# Tuning a nanobody against a Flavobacterium helix-turn-helix protein

The starting design is a 115-residue nanobody that lies across a largely helical face of its target, a Cro/C1-type HTH DNA-binding domain-containing protein from Flavobacterium. The target sequence may be just one domain of that protein.

Target sequence: MTSCKSKKNNWVYFLCLMQSKIDKIEEEIVQKIFKLALEKFDGNNSLFARKSNCSEASIRRIYNGKQRMTLNMLLKLCDGLEIDLKELIEQI

Starting nanobody: EVQLVESGGGLVQAGESLRLSCAASGSTDGIYGMGWYRQPPGKQREGVAAIFLGGDTFYAESVKGRFAISKANAKNTVYLQMNSLRPEDTAVYYCKVDDVDGDYWGQGTQVTVSS

Residues are numbered sequentially along each chain, not by an antibody scheme. The binder's CDR1 reaches target Y63 and N64, CDR2 covers the helix bearing Q31, F34, K35 and L38, and CDR3 gathers around R60. Framework Y37 meets target D42 in a loop.

All structures and changes in binding described here are predictions, not measurements. Each mutant is made from, and compared with, the best design so far, called the template. Mutations always refer to the binder.

## F58Y/D103N

F58 in CDR2 rests against target F34, K35 and L38, while D103 in CDR3 forms a salt bridge with target R60. What follows from adding a hydroxyl to one and neutralizing the other?

Result: Predicted affinity decreases sharply, and the mutant has no reliable placement. Losing the charge pair is a plausible cause, though the tyrosine may contribute.

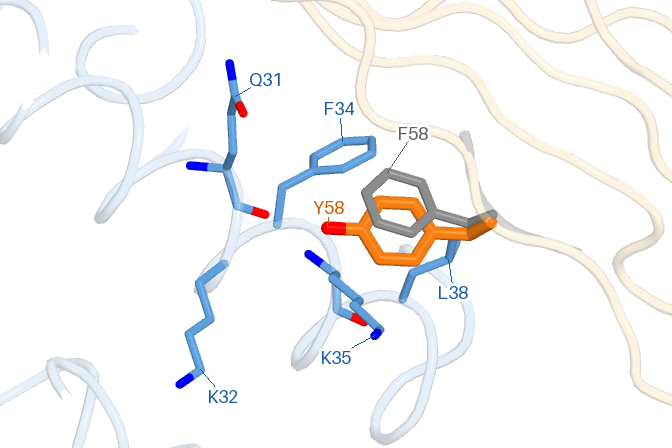
F58Y overlaid on the template's pose near target F34, K35 and L38, with the old side chain gray, the new one orange and target residues blue. In every panel, a dashed line is a polar contact in that particular model; a bond that most other predictions lack is treated as absent in the text.

## Y32E/F52Y/G54K/D103P

Y32 in CDR1 contacts target F34, R60, Y63 and N64 and hydrogen-bonds to N45 and R60. F52 in CDR2 lies against target V30, Q31, F34 and Y63, G54 has no lasting contact, and D103 pairs with R60. How does replacing all four fare?

Result: The mutant ranks far lower, with an uncertain binding position. Removing both the Y32 ring and the D103 charge probably undermines the contacts around target R60.

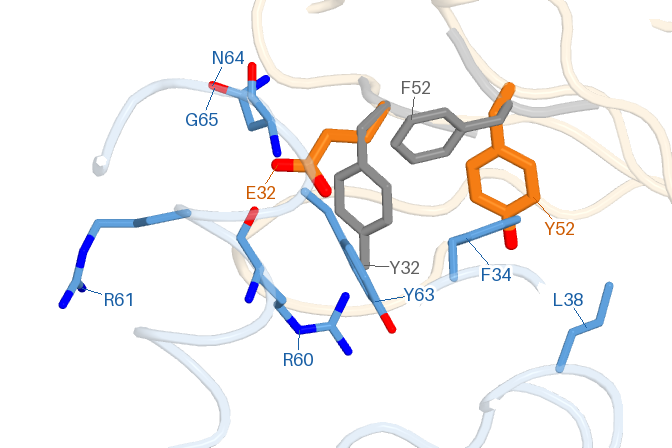
Y32E and F52Y overlaid on the template's pose near target F34, R60 and Y63.

## Y32M/A50P/D56Y/G102S

Besides Y32, this changes two CDR2 residues, A50 grazing target L38 and D56 against target Q31, and CDR3's G102, which brushes target R60. What does the combination do?

Result: Predicted binding is greatly reduced, and no clear pose emerges. Methionine cannot reproduce tyrosine's hydrogen bonds, and proline may distort the strand at 50, but these effects cannot be separated.

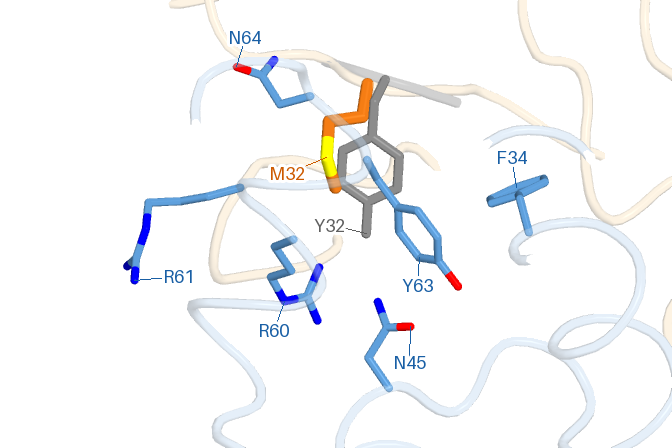
Y32M overlaid on the template's pose near target N45, R60 and Y63.

## F52L

F52 sits against target V30, Q31, F34 and Y63. What happens with a smaller, nonaromatic side chain?

Result: Predicted affinity is lower, and the pose becomes uncertain. In this template, leucine may fill the hydrophobic patch less completely.

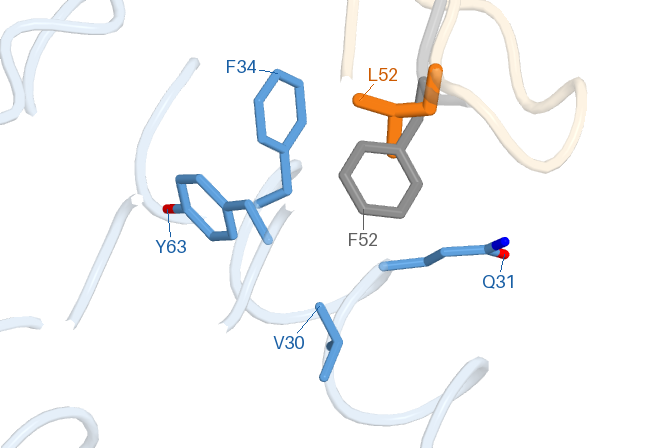
F52L beside target V30, Q31, F34 and Y63.

## Y32N/D98E

Y32 bonds to target N45 and R60, while D98 in CDR3 only grazes target F34. How do a shorter polar residue and a longer acid compare?

Result: The pair is predicted to weaken binding greatly, leaving no dependable pose. Asparagine probably lacks tyrosine's reach and packing surface, which could mask any effect of E98.

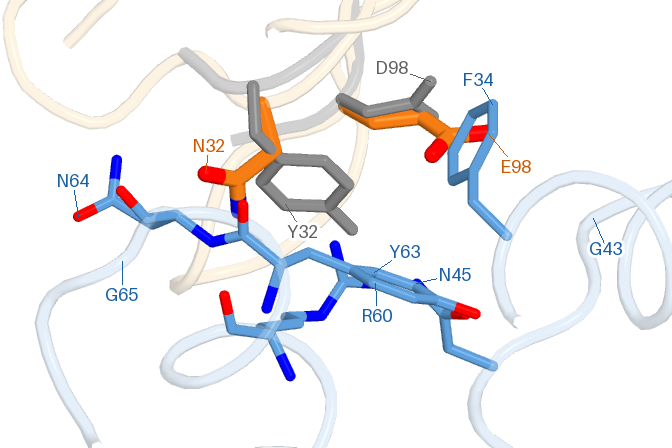
Y32N and D98E overlaid on the template's pose near target F34, N45 and R60.

## F52L/D56P/D98E/G102A

In CDR2, F52 covers the patch around target F34, and D56 meets target Q31. In CDR3, D98 and G102 lightly touch target F34 and R60, respectively. What do these mutations do together?

Result: Predicted affinity increases greatly, and this mutant becomes the template. E98 hydrogen-bonds to target N45, and the A102 backbone to R60. L52 keeps contact with target F34 and P56 with Q31, while binder Y32 loses F34. Glutamate's reach and a stiffer CDR2 may both help, but no single mutation can take the credit. F52L, unfavorable alone, is at least tolerated in this company.

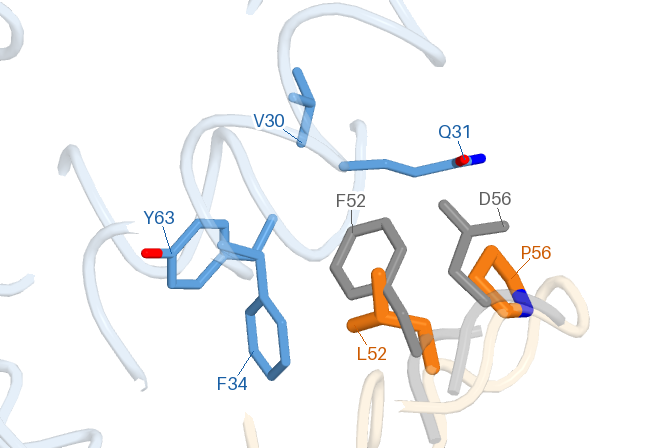
F52L and D56P beside target V30, Q31, F34 and Y63.

## Y32L/D101K

Y32 still bonds to target N45 and R60 and lies against R60, Y63 and N64. D101 in CDR3 skims R60. What do leucine and a charge reversal bring?

Result: Predicted binding is much reduced, with no trustworthy placement. Leucine cannot make the side-chain hydrogen bonds, and lysine may be repelled by target R60.

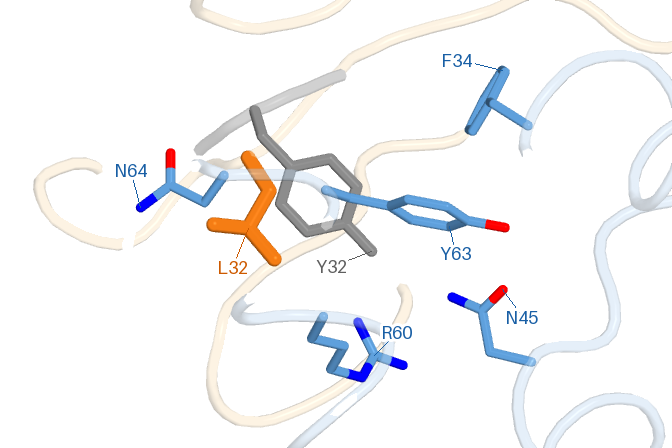
Y32L beside target N45, R60, Y63 and N64.

## Y32F/L52F/F58H/E98D

Y32 and E98 both bond to target N45, while L52 and F58 both contact target F34. How does this set of related side chains perform?

Result: It ranks far lower and cannot be placed reliably. The missing hydroxyl and shorter acid may leave target N45 without partners, and histidine makes position 58 more polar.

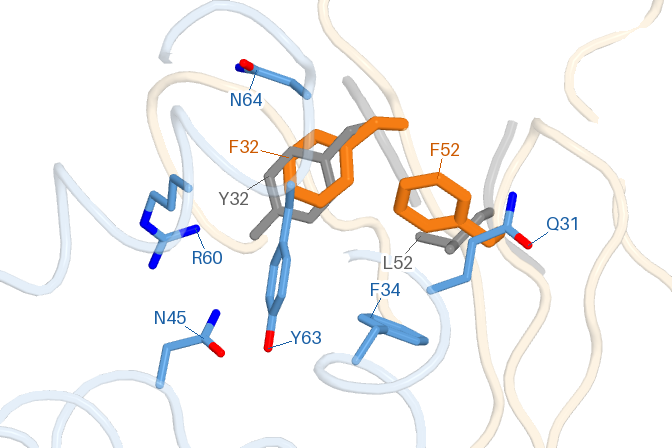
Y32F and L52F beside target Q31, F34, N45 and R60.

## G30H/P56R

G30 in CDR1 hydrogen-bonds through its backbone to target N64, and P56 rests on target Q31. What happens when both become larger?

Result: Predicted affinity drops steeply, and the pose is unresolved. Glycine and proline have unusual backbone preferences, so either replacement might reshape its loop.

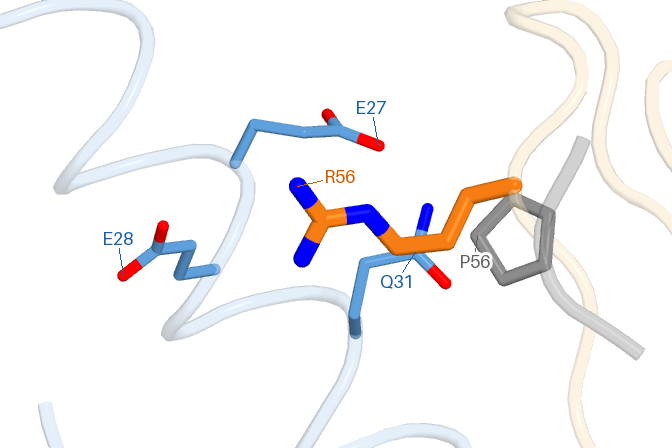
P56R near target E27, E28 and Q31.

## D103R

D103 forms the salt bridge with target R60. What does reversing its charge do?

Result: This single mutation is predicted to weaken binding greatly, and no stable placement is found. Attraction to R60 presumably turns into repulsion. The asparagine and proline mutants also lacked this acid.

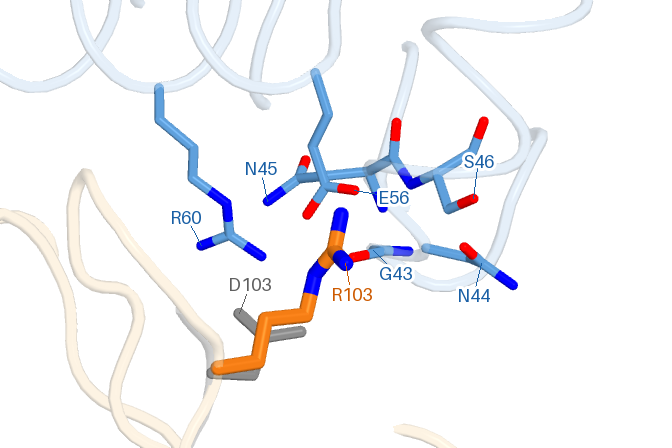
D103R overlaid on the template's pose near target N45, E56 and R60.

## E98D/A102G

E98 bonds to target N45, and the A102 backbone to target R60. What if both return to their starting identities?

Result: Predicted affinity decreases. D98 loses N45 and merely brushes target F34, whereas G102 keeps the backbone bond. That points to glutamate's extra length as useful, although alanine may also steady the loop.

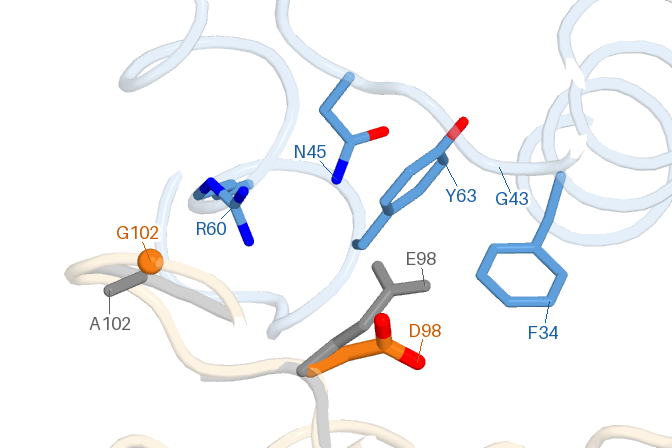
E98D and A102G near target F34, N45 and R60.

## D99E

D99 in CDR3 hydrogen-bonds to target R60 through its backbone. Does side-chain length matter here?

Result: The mutant ranks lower. E99 retains the backbone bond, so the contacts do not explain the decline.

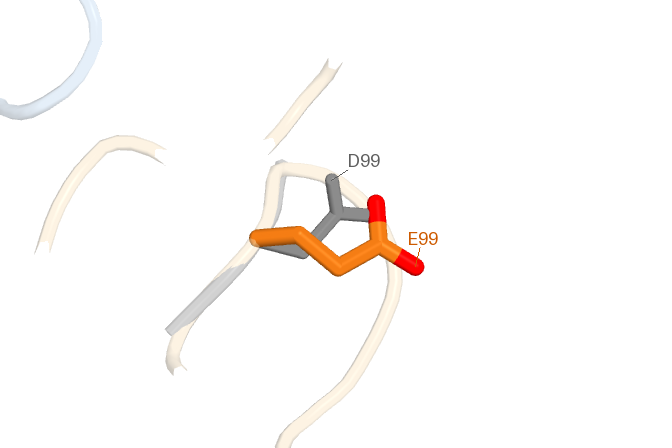
D99E, with no target residue close enough to be drawn.

## Y32F

Y32 offers its ring to target R60, Y63 and N64 and hydrogen-bonds to N45 and R60. What happens when only its hydroxyl is removed?

Result: Predicted binding is reduced. F32 preserves the ring contacts but loses the hydrogen bonds, suggesting that the hydroxyl contributes beyond what packing supplies.

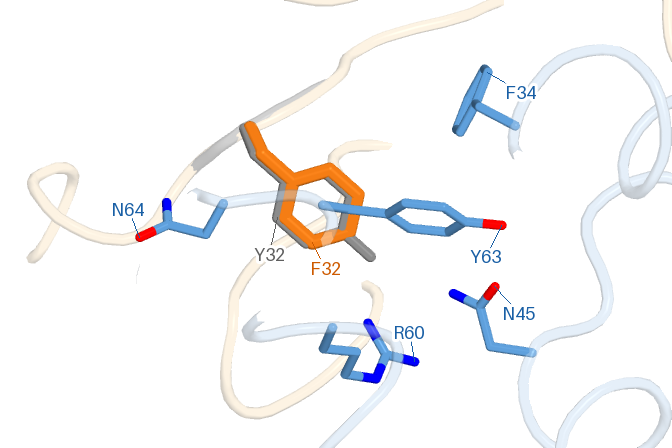
Y32F beside target N45, R60, Y63 and N64.

## L52I/F58D

L52 contacts target F34, and F58 spans F34, K35 and L38. How do a leucine isomer and an acid suit this helix?

Result: Predicted affinity is lower. I52 keeps target F34. D58 still touches target K35 and L38 and gains a salt bridge with K35, but it loses F34 and sits near the like-charged E39. Lost aromatic packing and repulsion may outweigh the new charge pair.

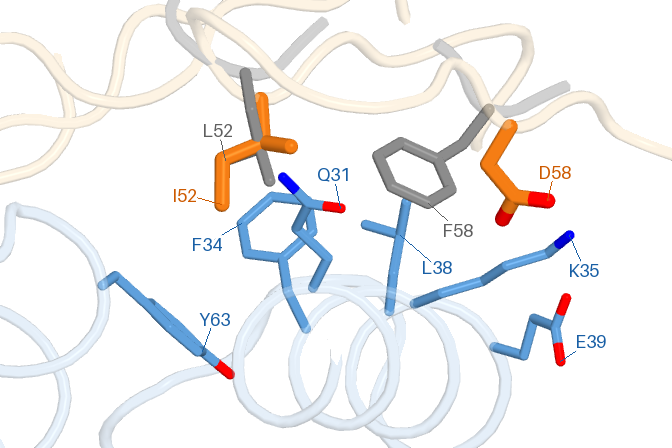
F58D and L52I beside target F34, K35, L38 and E39.

## G33A

G33 in CDR1 has no persistent contact with the target. What does adding a methyl group do?

Result: Predicted binding is improved, and the mutant becomes the template. A33 now rests against target F34, probably filling a small gap beside the ring.

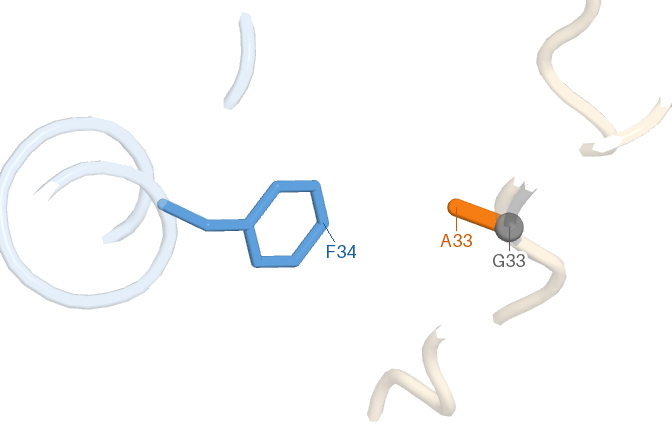
G33A beside target F34.

## A50N/G54K

In this template, A50 contacts target F34, while G54 has no regular partner. How do larger, polar side chains fare in CDR2?

Result: Predicted affinity increases, and both mutations are carried forward in the new template. N50 lies against target L38, and K54 grazes target Q31. Longer side chains may cover more of the helix, but these modest contacts do not show which mutation matters.

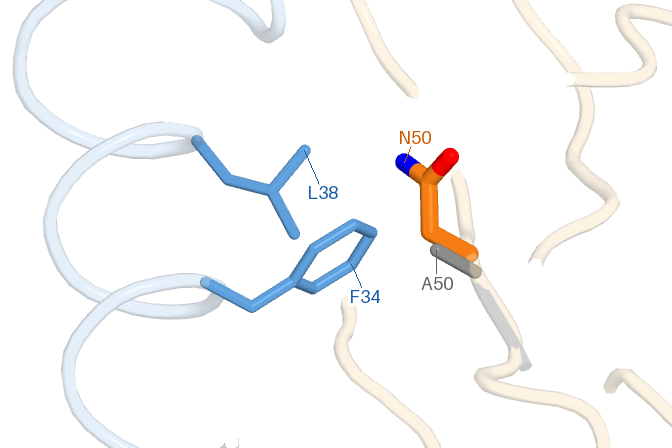
A50N beside target F34 and L38.

## Y32L/K96Y

Y32 bonds to target N45 and R60, and K96 in CDR3 bonds to the backbone of target G43. What follows from replacing both?

Result: The mutant ranks much lower, and its position on the target is unclear. Leucine again removes the hydroxyl, and tyrosine may be unable to mimic lysine's flexible reach to the loop.

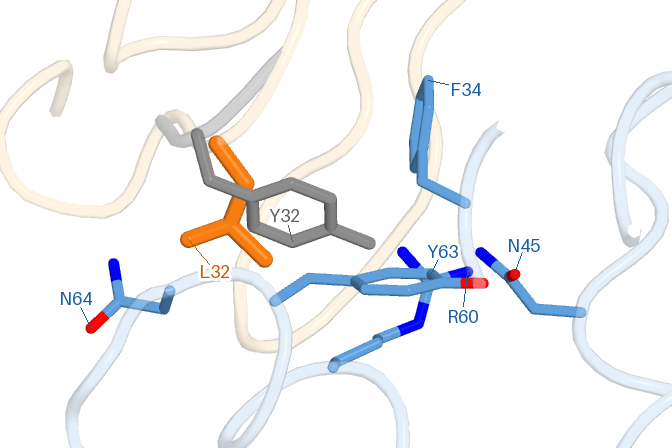
Y32L overlaid on the template's pose near target N45, R60 and Y63.

## Y32A/V100Y

Y32 lies against target R60, Y63 and N64, and V100 in CDR3 also touches N64. What if the tyrosine moves from one loop to the other?

Result: Predicted affinity is far lower. A32 keeps only target Y63 and N64, and Y100 meets R61. The binder's I31 backbone gains a bond to target N64 and its N50 contacts F34, but hydrogen bonds from binder Y37 to target D42 and binder A102 to target R60 disappear. The new ring apparently cannot replace the network around Y32.

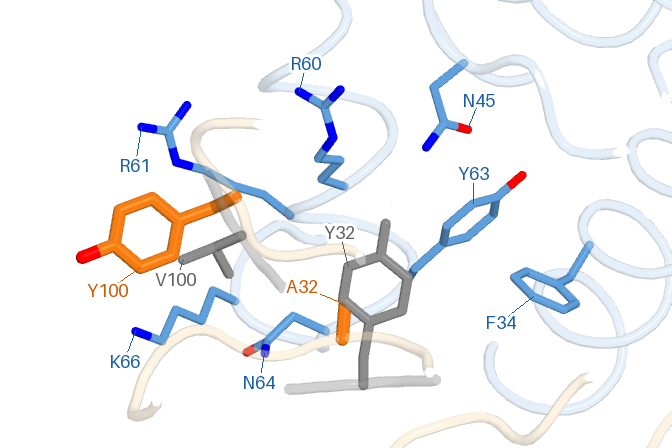
Y32A and V100Y near target N45, R60, R61 and N64.

## G30V/D101S

The G30 backbone bonds to target N64, and D101 lightly touches target R60. How do a branched residue and a neutral one compare?

Result: Predicted binding is strongly reduced. V30 only skims N64, while S101 still brushes R60. Binder Y32 loses its bonds to target N45 and R60, and binder Y37 its bond to D42. Binder Y37, N50 and V100 gain contacts with target G43, F34 and R61, respectively. Valine may displace CDR1, though losing an acid near R60 could also matter.

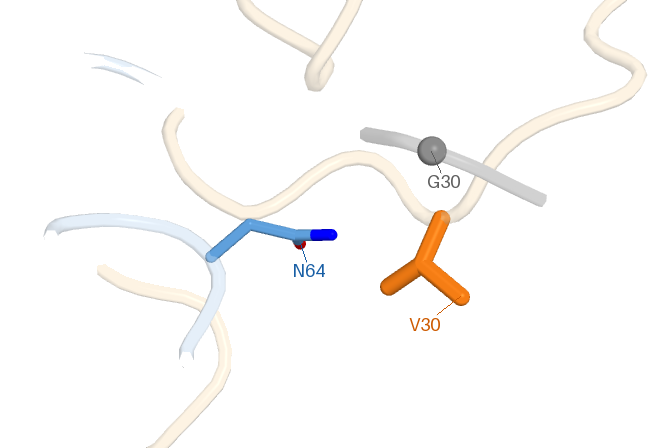
G30V beside target N64.

## The resulting design

The best design carries G33A/A50N/F52L/G54K/D56P/D98E/G102A. Its predicted affinity is far higher than the starting design's, and its interface is modelled with confidence.

Final nanobody: EVQLVESGGGLVQAGESLRLSCAASGSTDGIYAMGWYRQPPGKQREGVANILLKGPTFYAESVKGRFAISKANAKNTVYLQMNSLRPEDTAVYYCKVEDVDADYWGQGTQVTVSS

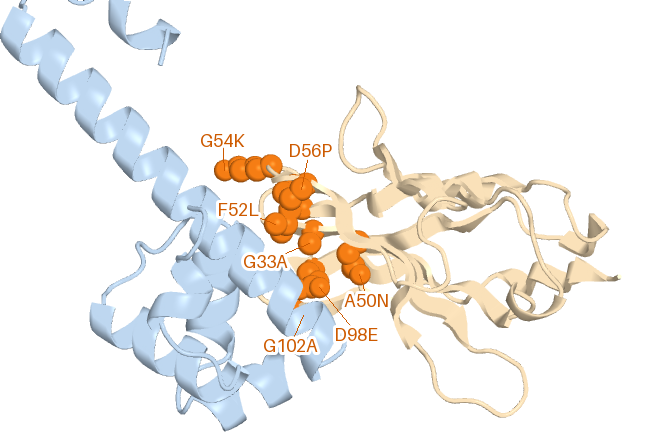
The whole final complex, with the target pale blue, the binder pale orange and side chains that differ from the start as orange spheres.

## What this target wants

Around target N45 and R60, the predictions favor a polar network: tyrosine at binder position 32, with both ring and hydroxyl, a glutamate at 98 long enough to reach N45, and aspartate at 103 to pair with R60. The backbones of binder D99 and A102 also bond to R60, and aspartate is preferred over glutamate at 99.

Along the helix bearing target F34, they favor close, mostly nonpolar packing from binder A33 and F58. L52 with P56, and N50 with K54, suit this face too, but their support comes only from combinations. At the edges, the favored design keeps binder G30 bonded to target N64, while binder Y37, G47 and K96 hold the target's D42–G43 loop.

The predictions argue most directly against replacing Y32 or putting a positive charge at 103. With less certainty, because other mutations came along, they also disfavor bulk at 30, losing the acid at 101, and trading the F58 ring for an acid near target E39.